# Designing a minibinder for a bacterial four helix bundle protein

The target is a bacterial four helix bundle protein: MQEERRSISSYRDLVVWNAAVDLAVNCYDITTRFPAHELYGMTSQIRRSSTSIAANIAEGHGRESTGAFIQFLRIAQGSLKELETHMVISGRVGLIGQQEMDDILMKASHIGKMLRSMTRSLQRRTS

Our starting minibinder: MDIEEEFSELLDELYFYGGDKEALEDIAKKIADFFSKFSREELYEIFAEDDLDIIYEYAKENR

Predicted structure:
Amino acid sequence: MQEERRSISSYRDLVVWNAAVDLAVNCYDITTRFPAHELYGMTSQIRRSSTSIAANIAEGHGRESTGAFIQFLRIAQGSLKELETHMVISGRVGLIGQQEMDDILMKASHIGKMLRSMTRSLQRRTS
Amino acid sequence: MDIEEEFSELLDELYFYGGDKEALEDIAKKIADFFSKFSREELYEIFAEDDLDIIYEYAKENR
Repeated sequence: MQEERRSISSYRDLVVWNAAVDLAVNCYDITTRFPAHELYGMTSQIRRSSTSIAANIAEGHGRESTGAFIQFLRIAQGSLKELETHMVISGRVGLIGQQEMDDILMKASHIGKMLRSMTRSLQRRTS
Repeated sequence: MDIEEEFSELLDELYFYGGDKEALEDIAKKIADFFSKFSREELYEIFAEDDLDIIYEYAKENR
């Protein structure tokens, strides 16, 4: 018996949104230890890029069309790559340790895989 | 149901309902059942590595 596709009920049901929120929370925690002179530098950049991932996923879910949803998933992917870059830089300049950087990059890689997979799934359905 | 349709439906269910704890528990059981029917080698020949990597995380249980 073929299983019926469920209707979307809330952006909070999206596994990728929950993962992105968790990543943003981790980024807030890590940046609390950054020096005060980074408050408007790397601290601000990391917090902005990390929260943008979840925000764009939620925005896309609220759109009327699948094409618009895909567009926002791609925007979220851009924010994810920006965050990864900030993490690499933060590690190289000594703002975070290697293990902290690697942990965040692994979680970011996971979200990236989900964003790509969701985009493919949505594109298949519109074809 | 062919293997590609079943896999696609599992991914959709995971992505759109997997944020709910009770739904995720049910989805994880369906994923484990899917992997009991097909070898890892068969799946990696057919499906994208990224898709399988994600799904395998939800199939990890005491097996």

Every structure and binding effect here is inferred by computation, not observed in an experiment.

## Helix 1 and the turn beyond it

Our first trial changes the binder by D12P/F16Y/Y17R. D12 hydrogen-bonds to target S121 and pairs with R125, F16 rests against target L14, F69 and M118, and Y17 hydrogen-bonds to the target backbone at S7. In predicted binding, these changes make the binder far inferior to the starting design, which remains the incumbent. No reliable complex emerges. Proline may disrupt helix 1, but we cannot single out any change.

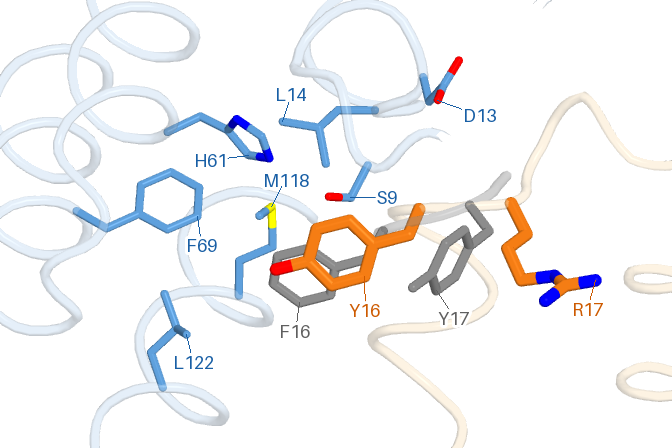
F16Y and Y17R near target S9, L14, F69 and M118, with old side chains gray, new ones orange and target residues blue. Only one of the repeated predictions is pictured each time, with dashes for its possible hydrogen bonds; the text goes by what most predictions agree on, which may be fewer bonds.

Next comes Y15H. The tyrosine contacts target V15, S117 and M118, hydrogen-bonding to S117 and, backbone to backbone, to V15. According to the structural model, Y15H greatly increases binding, and we carry it forward. Histidine keeps both bonds and packs against target M114 instead of V15, while binder F16 leaves target F69. The smaller ring probably fits more comfortably while still offering a polar partner to the serine.

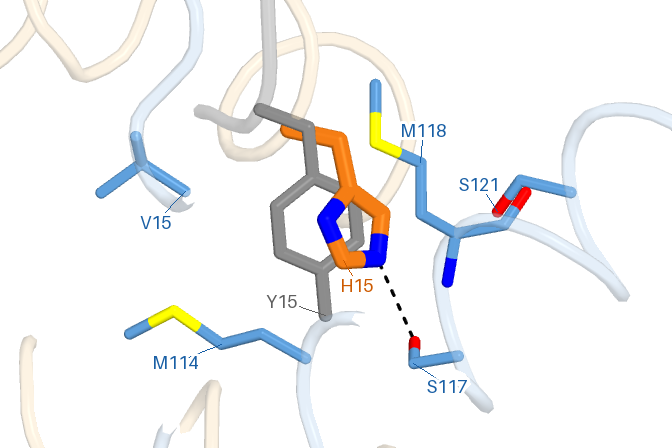
Y15H among target V15, M114, S117 and M118.

Now take L14A/F16W/A23F. L14 grazes target V15, A23 has no lasting contact, and F16 lies against target L14, M118, L122 and R125, its backbone bonded to S9. This variant is expected to bind far more weakly than the incumbent. It has no dependable placement on the target. Tryptophan might crowd the site, though the other changes could equally be responsible.

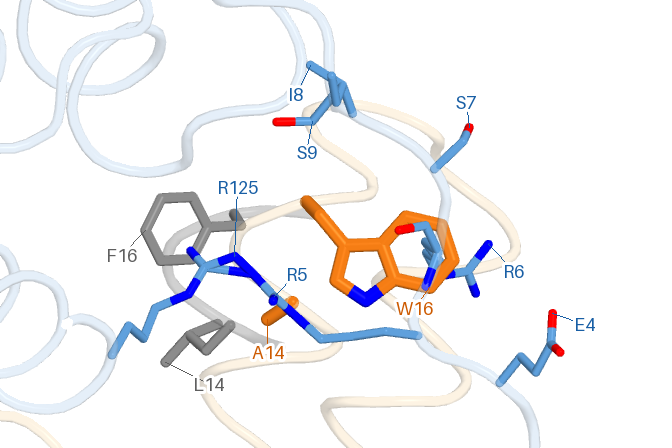
F16W and L14A, overlaid on the earlier design's pose, near target R6, S9 and R125.

In D20E/A23L/Y58M, D20 starts near the similarly charged target D13, A23 is essentially free of the target, and Y58, on helix 4, leans on target V15. The combination is predicted to leave a much poorer binder than the incumbent. E20 presses against target D13, L23 reaches target R6, and M58 loses hold. Charge repulsion and the missing aromatic ring are both plausible costs.

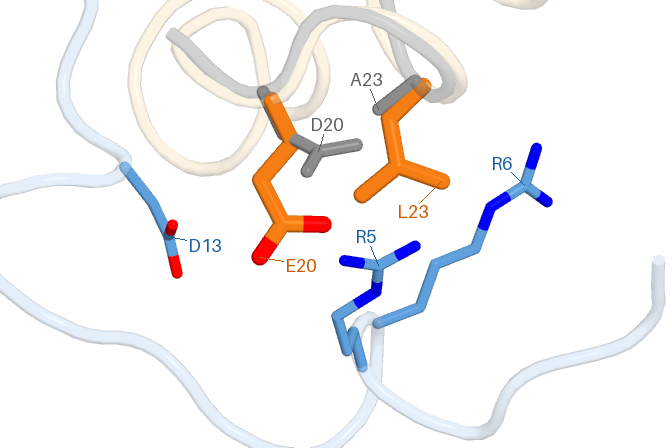
D20E and A23L beside target R5, R6 and D13.

## Helix 4, the glycine turn and their neighbors

I54V shortens a side chain that packs against target K113 and M114. In the model it increases binding, so it joins the incumbent. Valine keeps both partners; elsewhere, binder L14 settles against target V15 and binder H15 leaves target M114. Removing one carbon may let the surfaces seat better without giving up hydrophobic contact.

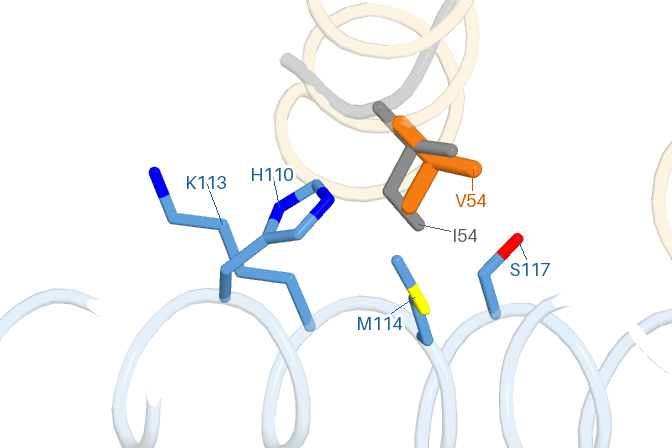
I54V facing target H110, K113 and M114.

G18A adds a methyl group where the glycine just brushes target D13 and V15. We expect much weaker binding than the incumbent's. Alanine itself makes only faint contacts, but binder H15 loses its backbone bond to target V15, and binder D12 its bond to target S121. This turn probably needs glycine's small size or backbone freedom to keep helix 1 in position.

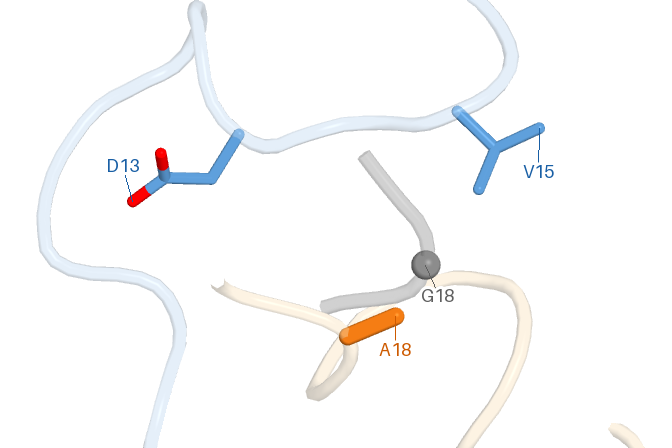
G18A next to target D13 and V15.

Consider G19H/A48Q/D50Y. G19 makes a backbone hydrogen bond with target D13, A48 skims target R120, and D50 lies against target K113 and forms a salt bridge with R116. The resulting binder is predicted to be far inferior to the incumbent. The model cannot place it convincingly. Bulk in the turn and removal of an acid from a basic patch could each contribute.

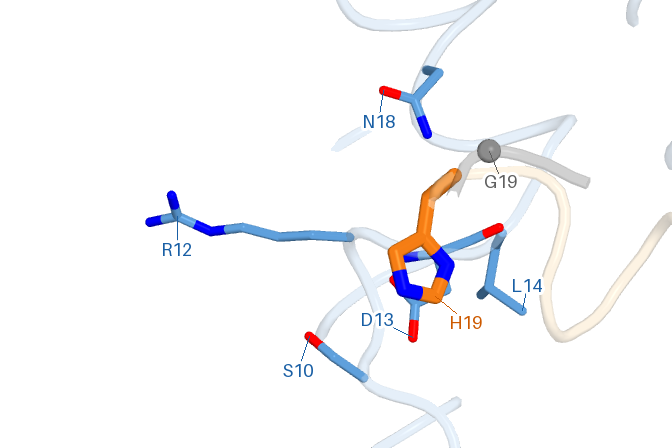
G19H, overlaid on the earlier design's pose, near target R12, D13 and N18.

## The faces of helices 1 and 4

We turn to D12N/E57L/Y58L. D12 hydrogen-bonds to target S121, E57 touches target H110, and Y58 touches target V15. According to the model, binding falls sharply. Both leucines keep the old partners, but N12 barely reaches target S121 and R125. A neutral amide may suit this arginine-rich area less well than an acid, although this trial does not isolate that effect.

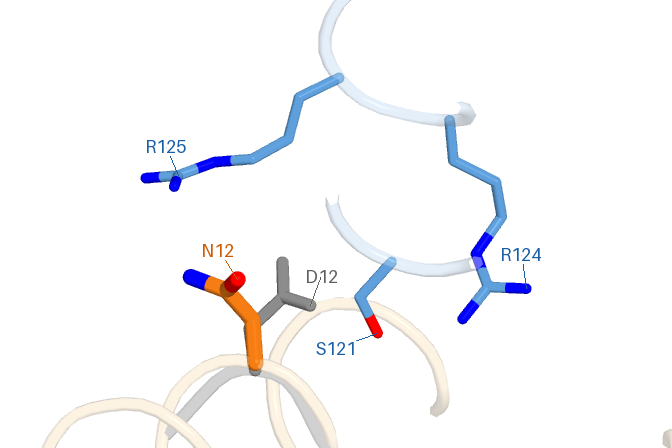
D12N near target S121, R124 and R125.

F16S replaces the ring nestled against target L14, M118, L122 and R125. The variant is predicted to show weaker binding than the incumbent. Serine only grazes target D13, L14 and R125. It is likely too short and polar to cover this largely hydrophobic patch.

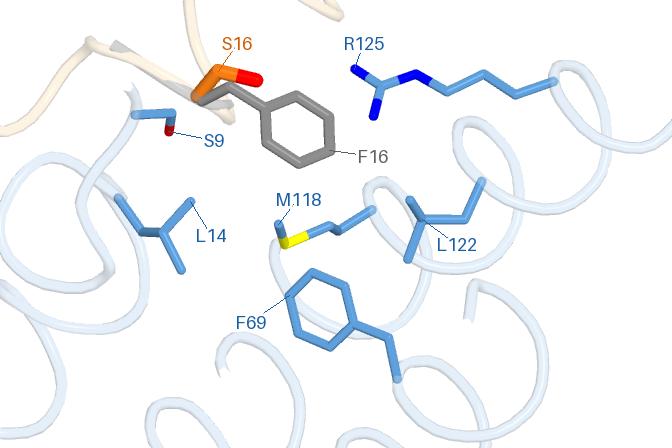
F16S among target L14, M118, L122 and R125.

With L11S, we change a leucine that lightly touches target S117, S121 and R124. In computed binding, this makes the binder far inferior to the incumbent. Serine has the same marginal contacts, but binder H15 loses a hydrogen bond to the target backbone at M118, and binder Y17 comes off target S9. The leucine may support the binder's own fold, and with it the neighboring contacts.

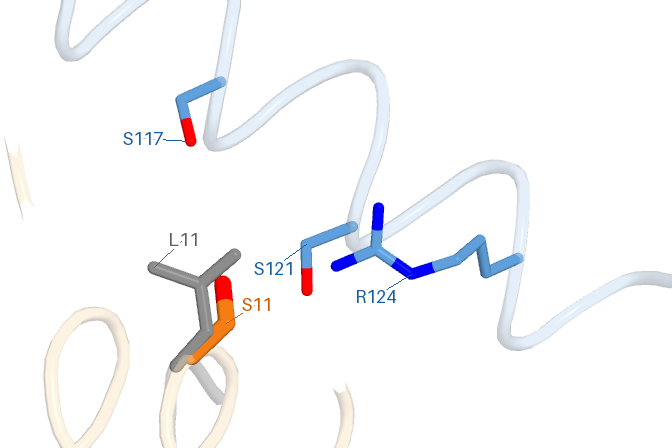
L11S opposite target S117, S121 and R124.

## The rim of the interface

D20H replaces an acid lying against another acid, target D13. The model says binding decreases, so D20 stays. Histidine still touches the target aspartate, and the like-charge pairing disappears. The contacts do not explain this result; perhaps aspartate helps shape the binder's turn.

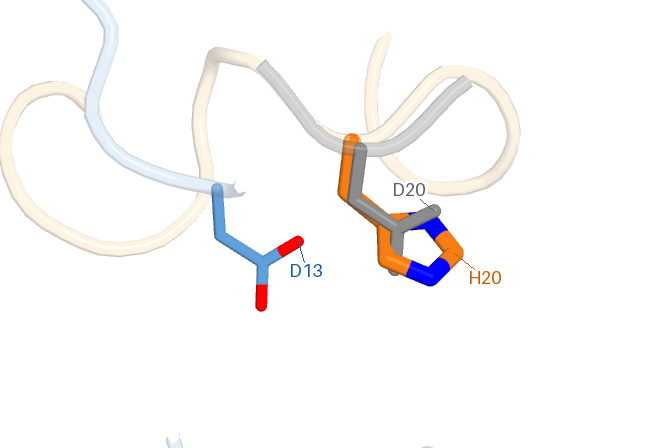
D20H beside target D13.

Next is S8H/A48P/R63Q. S8 only just reaches target R124, A48 grazes target R120, and R63 makes no stable contact. This variant is predicted to show stronger binding, and all three changes enter the incumbent. H8 packs against target R124, which also gains a salt bridge from binder D12, while P48 and Q63 remain peripheral. Better engagement of that arginine is a reasonable explanation, but the credit belongs to the group.

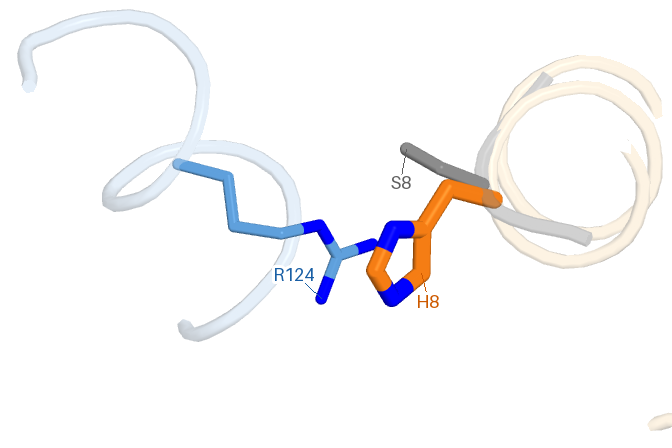
S8H alongside target R124.

A59V enlarges a helix 4 residue with no persistent target contact. It is expected to put the binder on par with the incumbent, and we keep alanine. Valine also stays clear of the target, which probably explains why it matters so little.

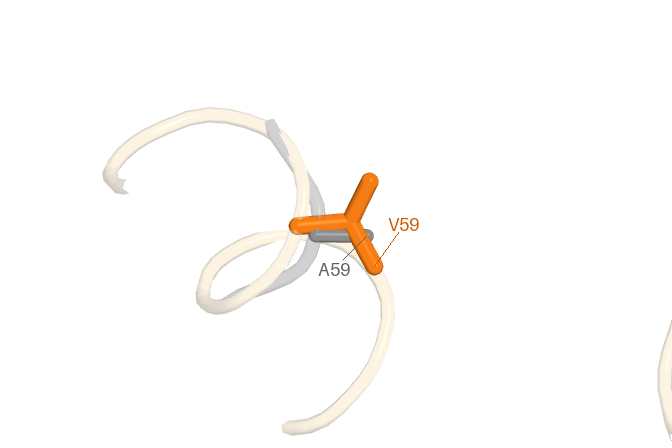
A59V, with no target residue close enough to draw.

## The turn and the acidic patch

G19V puts a branched side chain where the binder's backbone hydrogen-bonds to target D13. According to the model, it greatly decreases binding. Valine packs against target D13 and V15, but that hydrogen bond disappears. So do binder H15's backbone bond to target V15 and binder E13's salt bridge with target R6. The side chain apparently obstructs the close approach of the two backbones.

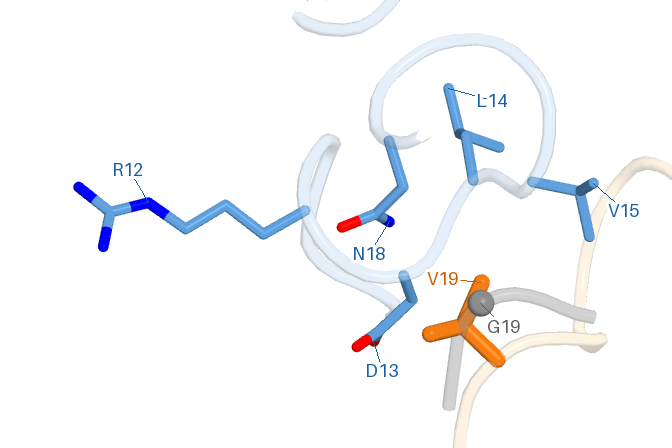
G19V near target R12, D13 and V15.

D51R reverses the charge of a residue that hydrogen-bonds to target S117 and pairs with R120. We expect far weaker binding than the incumbent's. No trustworthy complex is found. A long, positive side chain probably both forfeits the salt bridge and meets repulsion from the target's basic surface.

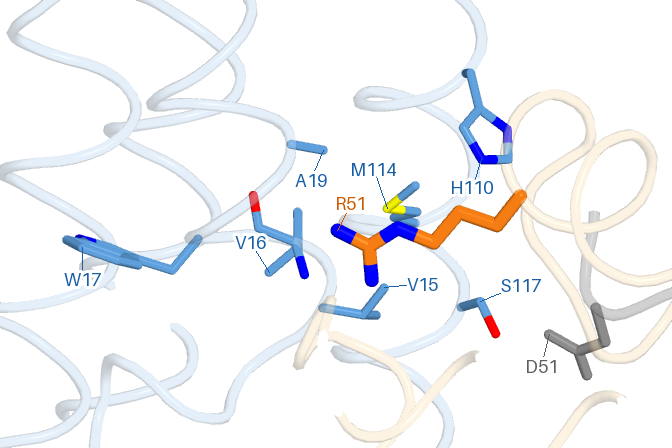
D51R, overlaid on the earlier design's pose, near target H110, M114 and S117.

Now consider G18A/G19V/E57Q. G18 brushes target D13 and V15, G19 bonds to the backbone of target D13, and E57 rests on target H110. The binder is predicted to be much worse than the incumbent. Q57 keeps its partner, but V19 trades the backbone bond for packing, and the salt bridges to target R6 and R124 vanish. Either glycine change is costly alone, so we learn little about E57Q.

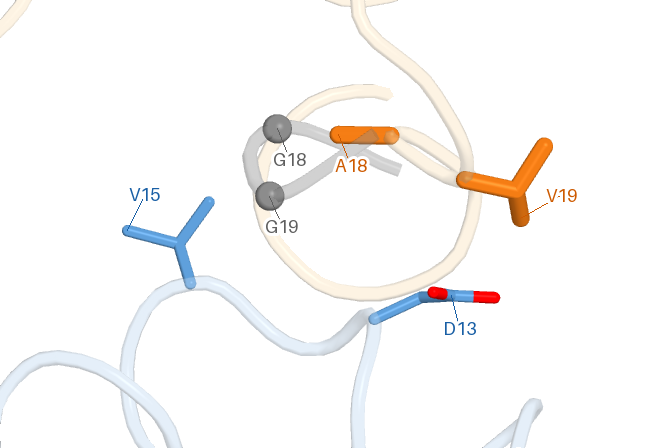
G19V and G18A near target D13 and V15, with the old binder overlaid on the new pose.

L11I/G18A/G19V pairs the same glycine changes, beside target D13 and V15, with a swap at the leucine that skims target S117, S121 and R124. Modelled binding drops steeply. Isoleucine touches as lightly as leucine, while the backbone bonds to target D13 and V15 are both lost. The altered turn is probably enough to account for this, leaving the effect of L11I unresolved.

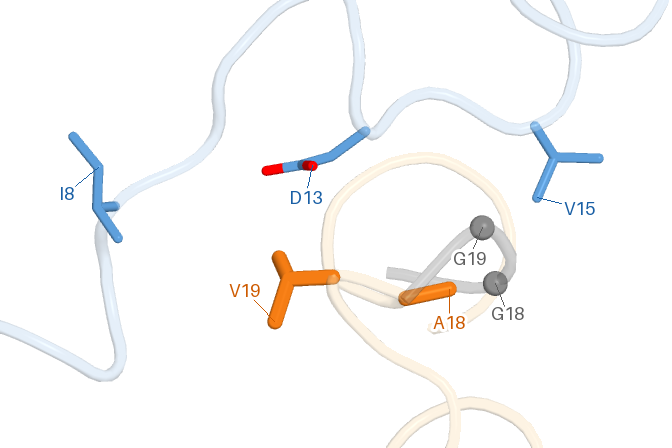
G19V and G18A near target I8, D13 and V15, with the old binder overlaid on the new pose.

## What this target wants

The best design carries S8H/Y15H/A48P/I54V/R63Q. It is predicted to bind far better than the starting design, through a confidently modelled interface.

Its sequence: MDIEEEFHELLDELHFYGGDKEALEDIAKKIADFFSKFSREELYEIFPEDDLDVIYEYAKENQ

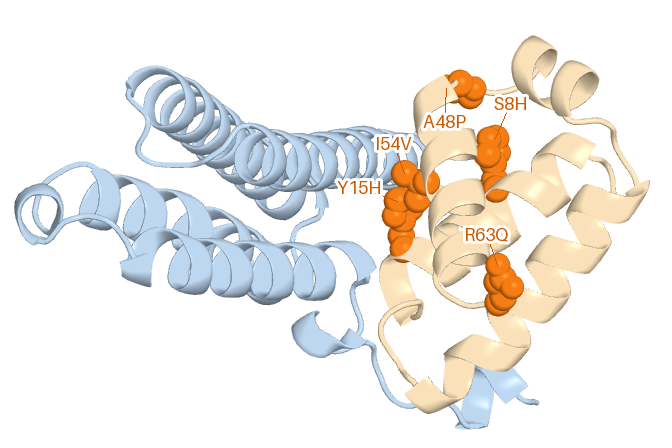
The whole final complex, target pale blue and binder pale orange, with side chains that differ from the start as orange spheres.

The predictions favor compact side chains at the center: histidine at binder position 15, hydrogen-bonding to target S117, and valine at 54, against target K113 and M114. Beside them, they favor a large hydrophobic residue at 16, with phenylalanine covering target L14, M118 and L122. They also favor glycines at 18 and 19, which seem to let the binder's backbone pair with target D13 and V15.

Around this core, the preferred design meets positive charges with acids. Binder D51 pairs with target R120, the best-supported case, while D12 pairs with R124 and R125, D50 with R116, D53 with K113 and E13 with R6. Histidine at 8 may help against target R124, though it is never tested alone.

The predictions argue against side chains on the turn's glycines, arginine at 51, serine at 11 or 16, and histidine at 20. Even a residue that hardly touches the target, such as binder L11 or G18, can be worth keeping for the contacts it appears to hold in place.